# Nanobody design against a Priestia koreensis thioredoxin family protein

The surface this nanobody covers on its target, a thioredoxin family protein from Priestia koreensis, is made mostly of loops. It includes a tryptophan, an acidic patch and a largely hydrophobic stretch with accessible backbone. All structures and outcomes here are computed, and no binding has been measured.

Target sequence: MPIKEVHDKDFNDEIQHKEKVLVCFFAEWCSICSTLFPTLENISNDVQGKIEFVKVDIDENPQLVERFNIVSVPSLLLMEKGNVTKKLVNSELKEKILDQLF

Starting nanobody sequence: QVQLVESGGGLVQAGGSLRLSCAASGFPYGNNVARWYRQAPGKEREWVAAIDLNSGRPYYADSVKGRFTISRDNAKNTVYLQMNSLKPEDTAVYYCNVLDLDADGRFPSYWGQGTQVTVSA

Co-folded model of the target and the binder:
Amino acid sequence: MPIKEVHDKDFNDEIQHKEKVLVCFFAEWCSICSTLFPTLENISNDVQGKIEFVKVDIDENPQLVERFNIVSVPSLLLMEKGNVTKKLVNSELKEKILDQLF
Amino acid sequence: QVQLVESGGGLVQAGGSLRLSCAASGFPYGNNVARWYRQAPGKEREWVAAIDLNSGRPYYADSVKGRFTISRDNAKNTVYLQMNSLKPEDTAVYYCNVLDLDADGRFPSYWGQGTQVTVSA
């Protein structure tokens, strides 16, 4: 299942009431993002019901970029109960991303 | 130090065209992305277009696709925004932005001071 894209104006609605969310910041011009996101989609399917994945285009969403102080893409922020608890270290290896989620 | 100067703004009637320029001094050719943003009075800043300065590949917001064309001339260290079929809702201050990508995807950015575009009915 593709990861849901969220925007400046709907982010809070999409995140509220969810216990764990991985927020994935990307850009269309980001070559690393094109290789990482297929792996993220596979993980999202494996952890469905436990962790929600959403993605944010940094060009289109300057408010979220400012709010979370995004200075690189990809950026993977784990949020728990509405608070950022962890910035993941990027990896092409599925198991290394999974280890950081739990 | 990168400095960006926008020019080419002005007053134009709806349906008209303008070409904006963003001239850079100290502009590093390489892993850079140039972008145009716009901000109308009382509104949030809105992304318009981006171009990968290395490959020349452009990207556009849905609101301007088919009407605007972003391009670059690396020999002149200049990025352009050709704006056609202008509408009153395109009225805004247009800002040039450059992201200086490093190997880890970190992007310090540089902004110009803006150029006013006004489209009259």

Numbering is sequential along each chain rather than by an antibody scheme. In the starting design, binder residues Val33 (CDR1), Tyr59 (CDR2), Leu99 and Leu101 (both CDR3) gather around target Trp29. Binder Arg35, Tyr37 and Trp47 meet the acidic patch at target Asp59 and Glu60, while binder Phe107 lies against target Ile58 and the loop from Val71 to Val73. Each variant mutates the binder in the best design so far and is compared with that design.

Variant 1. The predicted effect of Leu101Ala with Ala103Ser on affinity is strongly detrimental. In CDR3, Leu101 rests on target Trp29, whereas Ala103 has no lasting contact. The variant cannot be placed reliably on the target, possibly because alanine is too short to cover the tryptophan ring. The starting design stays.

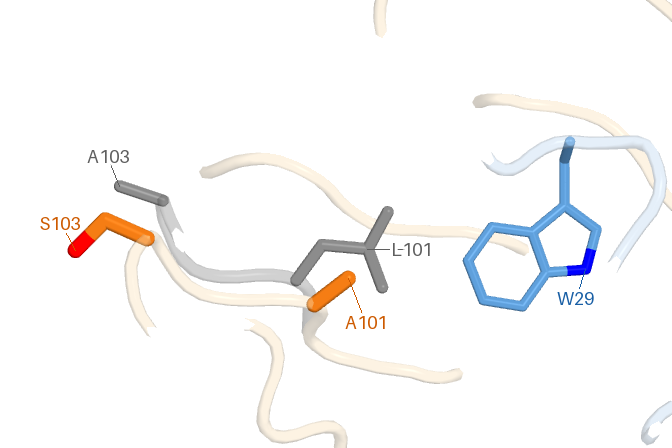
Leu101Ala and Ala103Ser with target Trp29, showing old side chains in gray, new ones in orange and target residues in blue. The close-ups each come from a single predicted structure, whose polar contacts are dashed; the description keeps to bonds found in a majority of the models.

Variant 2. Swapping in Gly105Arg and Phe107Leu is expected to leave a much weaker binder. In CDR3, Gly105 only grazes target Val71 to Val73, while Phe107 packs there and forms a backbone hydrogen bond with Val71. No dependable binding mode remains. Leucine may fill the ring's space poorly, or arginine may crowd the loop, and neither is kept.

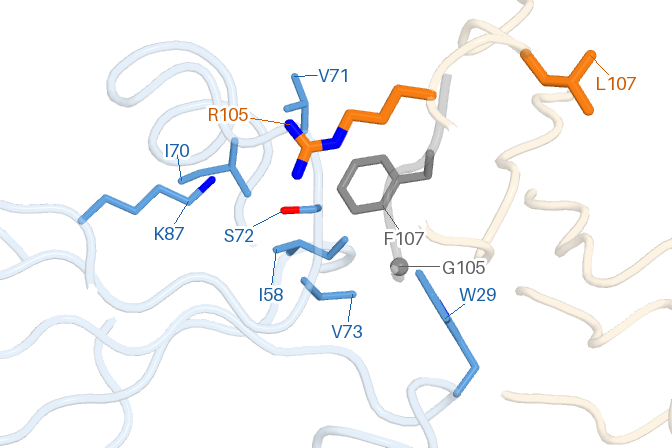
Phe107Leu and Gly105Arg with target Trp29, Ile58, Ile70 to Val73 and Lys87.

Variant 3. After Tyr59Gln and Gly105Glu, the binder shows a large predicted loss in affinity. Binder Tyr59 lies against target Glu28 and Trp29, and glutamine has no flat ring to offer them. Glutamate also brings a charge next to a mostly nonpolar target loop. Either could explain the uncertain placement of this variant, which is dropped.

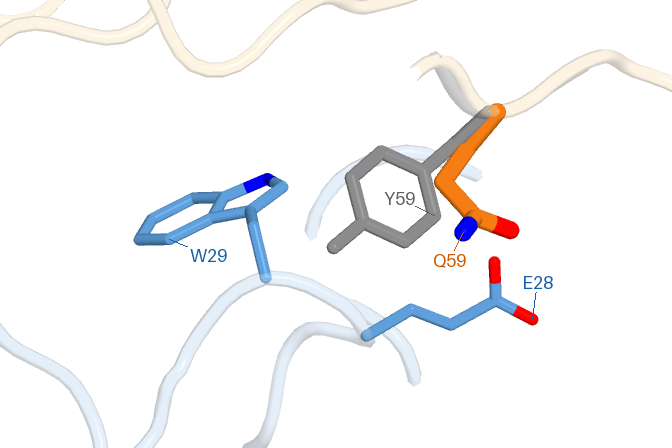
Tyr59Gln with target Glu28 and Trp29.

Variant 4. Per the model, Asn32Gln with Gly105Phe probably lowers affinity sharply. Asn32 in CDR1 has no stable partner on the target and Gly105 hardly reaches it, so lost contacts do not explain why the complex becomes ill defined. A change in loop shape is one possibility. The starting design remains.

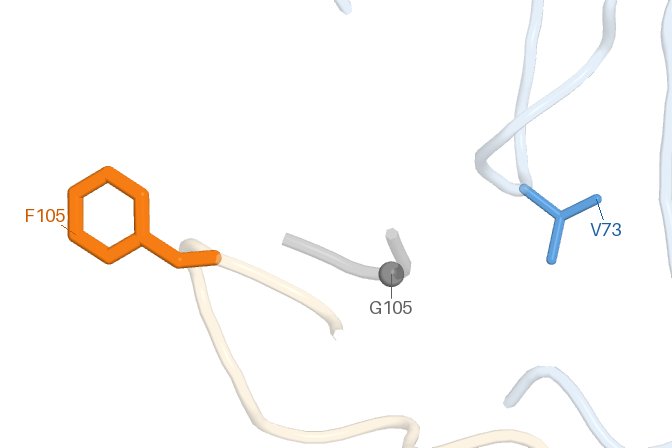
Gly105Phe with target Val73.

Variant 5. With Gly105Met and Phe107Tyr in place, the binder is predicted to hold the target far more loosely. Tyrosine keeps the ring but adds a hydroxyl, which may be costly to bury near target Ile58, Val71 and Val73. The variant has no trustworthy pose, and the methionine's share in that cannot be separated. Both mutations are discarded.

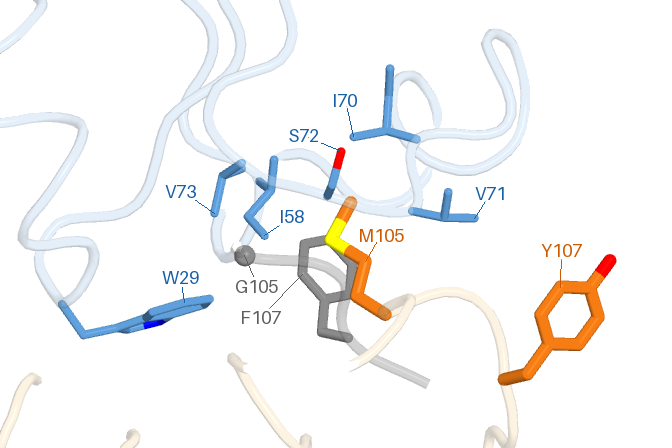
Gly105Met and Phe107Tyr with target Trp29, Ile58 and Ile70 to Val73.

Variant 6. The computed effect of Tyr59Phe and Leu99Val on binding is a large reduction. Both original side chains touch target Trp29. Removing a hydroxyl from one and shortening the other looks conservative, yet the binder no longer settles in a clear position, which suggests that the fit here is exacting. Neither is retained.

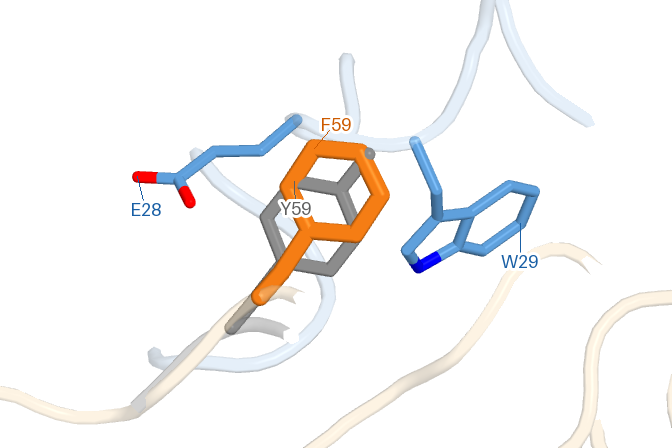
Tyr59Phe with target Glu28 and Trp29.

Variant 7. For Tyr59His with Leu99Trp, the expected effect on affinity is severely detrimental. The same two neighbours of target Trp29 now become a smaller, more polar ring and a much bulkier one. Poorer packing or crowding could account for the lack of a credible complex, and the starting design stands.

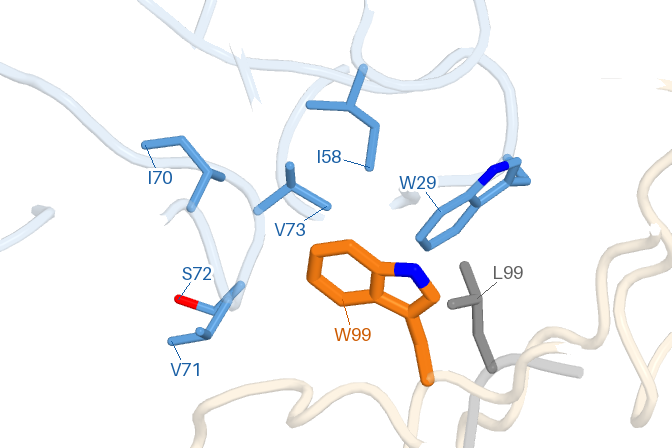
Leu99Trp with target Trp29, Ile58 and Ile70 to Val73.

Variant 8. Introducing Val33Ile and Arg106Val is predicted to make a stronger binder. Ile33 keeps the contact with target Trp29, and its extra carbon may fill the space better. In CDR3, the faint contact of residue 106 shifts from target Val71 and Ser72 to Asn69, Ile70 and Val71, and binder Phe107 loses its backbone hydrogen bond. Despite that loss, the variant becomes the best design so far.

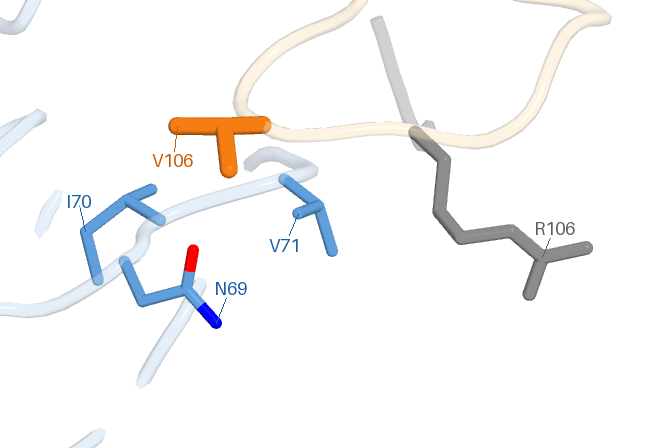
Arg106Val with target Asn69, Ile70 and Val71.

Variant 9. Following Arg35Pro and Pro108Gln, modelled affinity falls far below that of the best design so far. Arg35 in CDR1 forms a salt bridge with target Asp59, while Pro108 in CDR3 has no steady contact. Proline at 35 removes the charge and may distort the strand, a plausible reason why no reliable pose emerges. The pair is dropped.

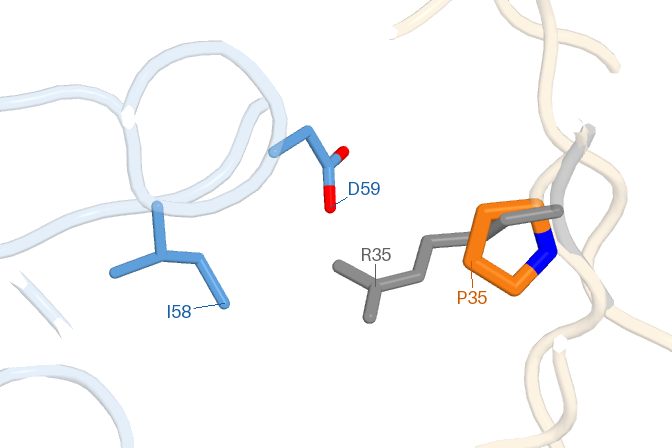
Arg35Pro with target Ile58 and Asp59.

Variant 10. According to the model, Leu101Ile with Val106Arg probably boosts affinity. Ile101 still sits on target Trp29, with its branch closer to the backbone. The restored Arg106 packs against target Val71, which valine only brushes, and the backbone hydrogen bond from binder Phe107 to Val71 returns. Either site could supply the gain. Both mutations carry forward, leaving Ile33 and Ile101 as the only differences from the start.

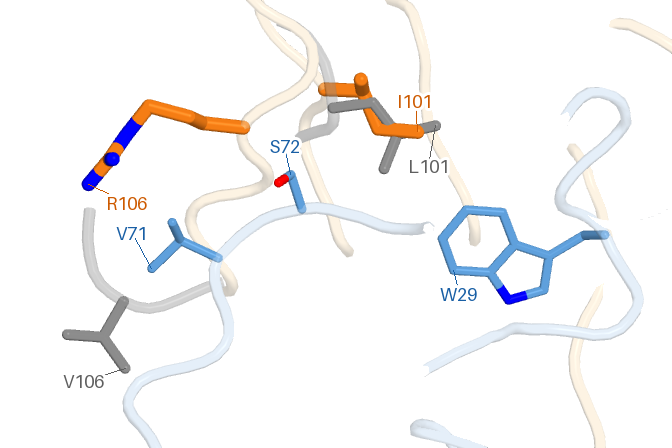
Val106Arg and Leu101Ile with target Trp29, Val71 and Ser72.

Variant 11. Once Ile33Val and Gly105Met are made, the binder is expected to bind much more loosely. One mutation trims a side chain on target Trp29, and the other replaces a flexible glycine at the edge of target Val71 and Ser72. The resulting pose is too uncertain to show which matters, and variant 10 remains the best design so far.

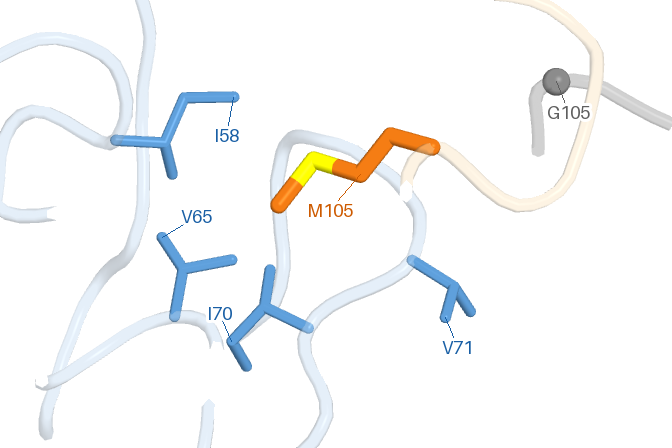
Gly105Met with target Ile58, Val65, Ile70 and Val71.

Variant 12. The effect of Tyr59Asp and Arg106Glu on predicted binding is a steep reduction. Aspartate removes the ring from target Trp29 and puts a negative charge near target Glu28, while glutamate reverses the charge beside target Val71. Lost packing and repulsion may both contribute to the absence of a well-defined complex. Neither mutation is kept.

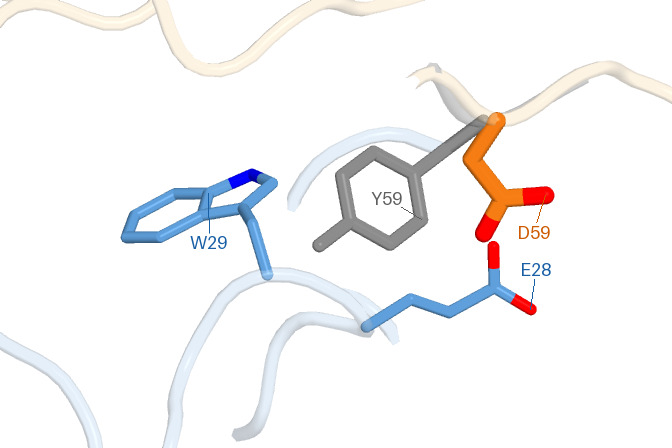
Tyr59Asp with target Glu28 and Trp29.

Variant 13. The modelled effect of Ile33Val with Asn54Ser on affinity is detrimental. Valine still contacts target Trp29, and residue 54 in CDR2 has no persistent contact before or after. Thinner coverage of the tryptophan is a possible cause, though an indirect effect of serine cannot be excluded. Variant 10 stays.

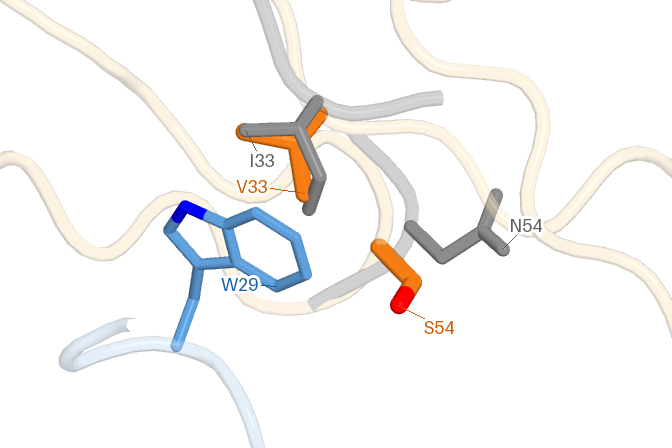
Ile33Val and Asn54Ser with target Trp29.

Variant 14. Swapping in Ile33Val and Asp52Tyr leaves a far weaker binder in the prediction. Val33 again touches target Trp29, and neither side chain at CDR2 position 52 steadily engages the target. The larger drop than in variant 13 points toward the tyrosine, but the contacts do not explain it. The variant is set aside.

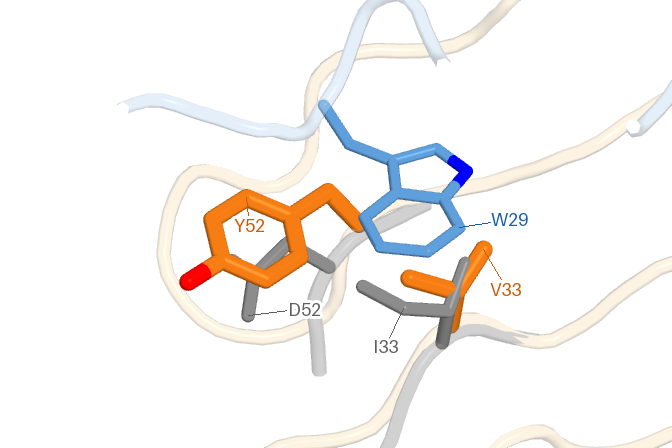
Ile33Val and Asp52Tyr with target Trp29.

Variant 15. After Gly105Met and Pro108Asn, the binder shows a predicted gain in affinity. Met105 skims target Val73 and Asn90 as well as Val71 and Ser72. Residue 108 still has no stable contact, and binder Phe107 gives up a contact it has with target Trp29 in variant 10. These changes hardly explain the gain. Since Met105 also appears in variants 5 and 11, its value seems to depend on context, and replacing the proline may let CDR3 accommodate it. Both mutations carry forward.

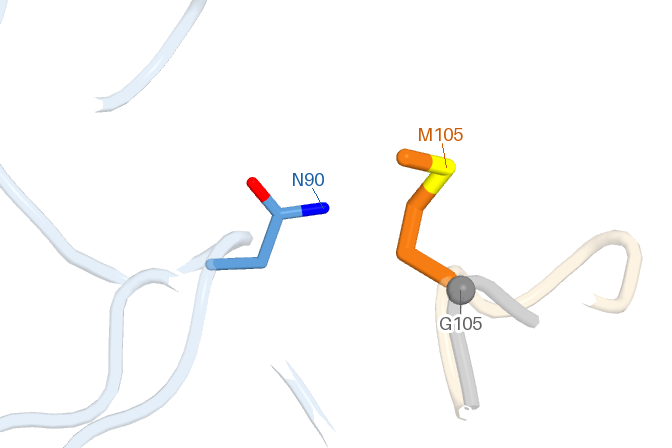
Gly105Met with target Asn90.

Variant 16. Per the model, Ile33Val with Asp104Asn probably leaves affinity about the same. Val33 maintains the contact with target Trp29, and CDR3 residue 104 has no regular partner in either form. Any advantage of isoleucine at 33 may therefore depend on the surrounding sequence, or be offset here by the asparagine. Variant 15 remains the best design so far.

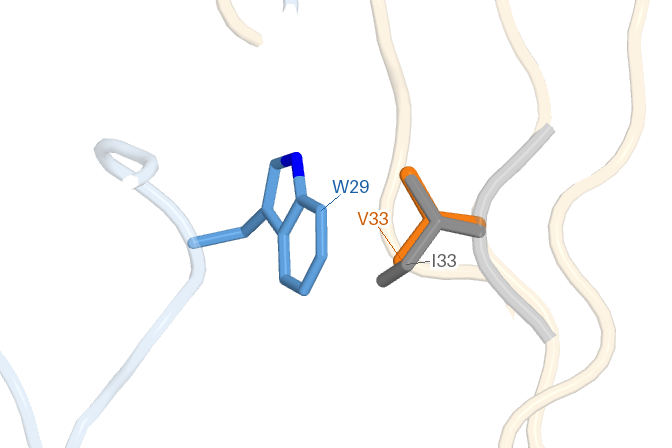
Ile33Val with target Trp29.

Variant 17. With Tyr59Val and Phe107Asn, the binder is computed to hold the target far more loosely. Binder Tyr59 covers target Glu28 and Trp29, and binder Phe107 covers target Ile58 and Ile70 to Val73. Exchanging both rings for smaller side chains, one of them polar, probably removes too much packing. No convincing pose is found, and the variant is dropped.

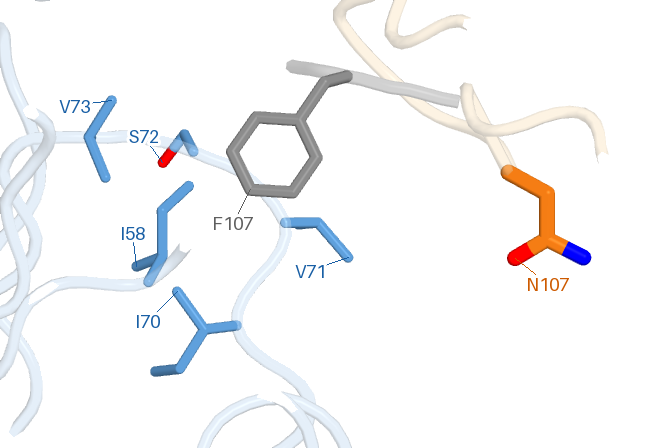
Phe107Asn with target Ile58 and Ile70 to Val73.

The best design overall is variant 15, which differs from the start by Val33Ile, Leu101Ile, Gly105Met and Pro108Asn. It is predicted to bind far better than the starting design, and its interface is modelled with confidence.

Final nanobody sequence: QVQLVESGGGLVQAGGSLRLSCAASGFPYGNNIARWYRQAPGKEREWVAAIDLNSGRPYYADSVKGRFTISRDNAKNTVYLQMNSLKPEDTAVYYCNVLDIDADMRFNSYWGQGTQVTVSA

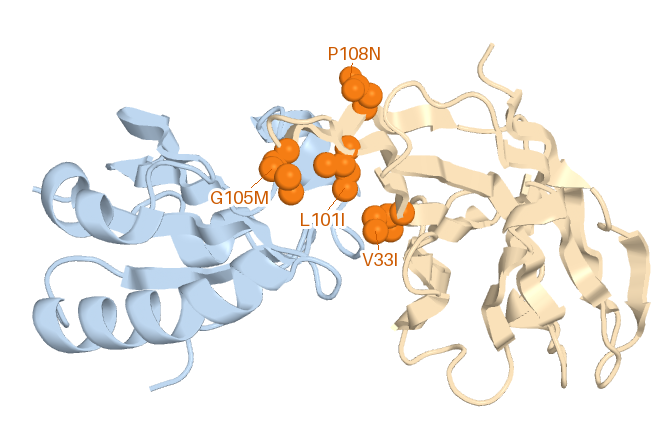
The final complex, with the target in pale blue, the binder in pale orange and side chains that differ from the start as orange spheres.

Against this target, the predictions favor a close hydrophobic fit around target Trp29, supplied by aliphatic side chains at binder Ile33, Leu99 and Ile101 and by the ring of Tyr59. At target Ile58 and Ile70 to Val73, they favor the nonpolar ring of binder Phe107, with its backbone hydrogen bond to target Val71 and binder Arg106 packed alongside. The acidic patch is matched by a positive charge at binder Arg35, which pairs with target Asp59. The framework completes the interface with residues that no variant tests: binder Tyr37 hydrogen bonds to the backbone of target Asp59 and touches Pro62, binder Trp47 lies on target Asp59 and Glu60, and binder Glu44 hydrogen bonds to target Gln63.

The predictions disfavor every variant that replaces binder Arg35, Tyr59, Leu99 or Phe107, even conservatively, as well as those with alanine at 101, tyrosine at 52 or new acidic side chains at the interface. A larger residue at 105 is favored only as methionine together with Asn108. Because all mutations come in pairs, these preferences are inferences, but they point to keeping the aromatic contacts and the salt bridge while making small changes of shape around target Trp29 and adjusting CDR3 at the rim of the interface.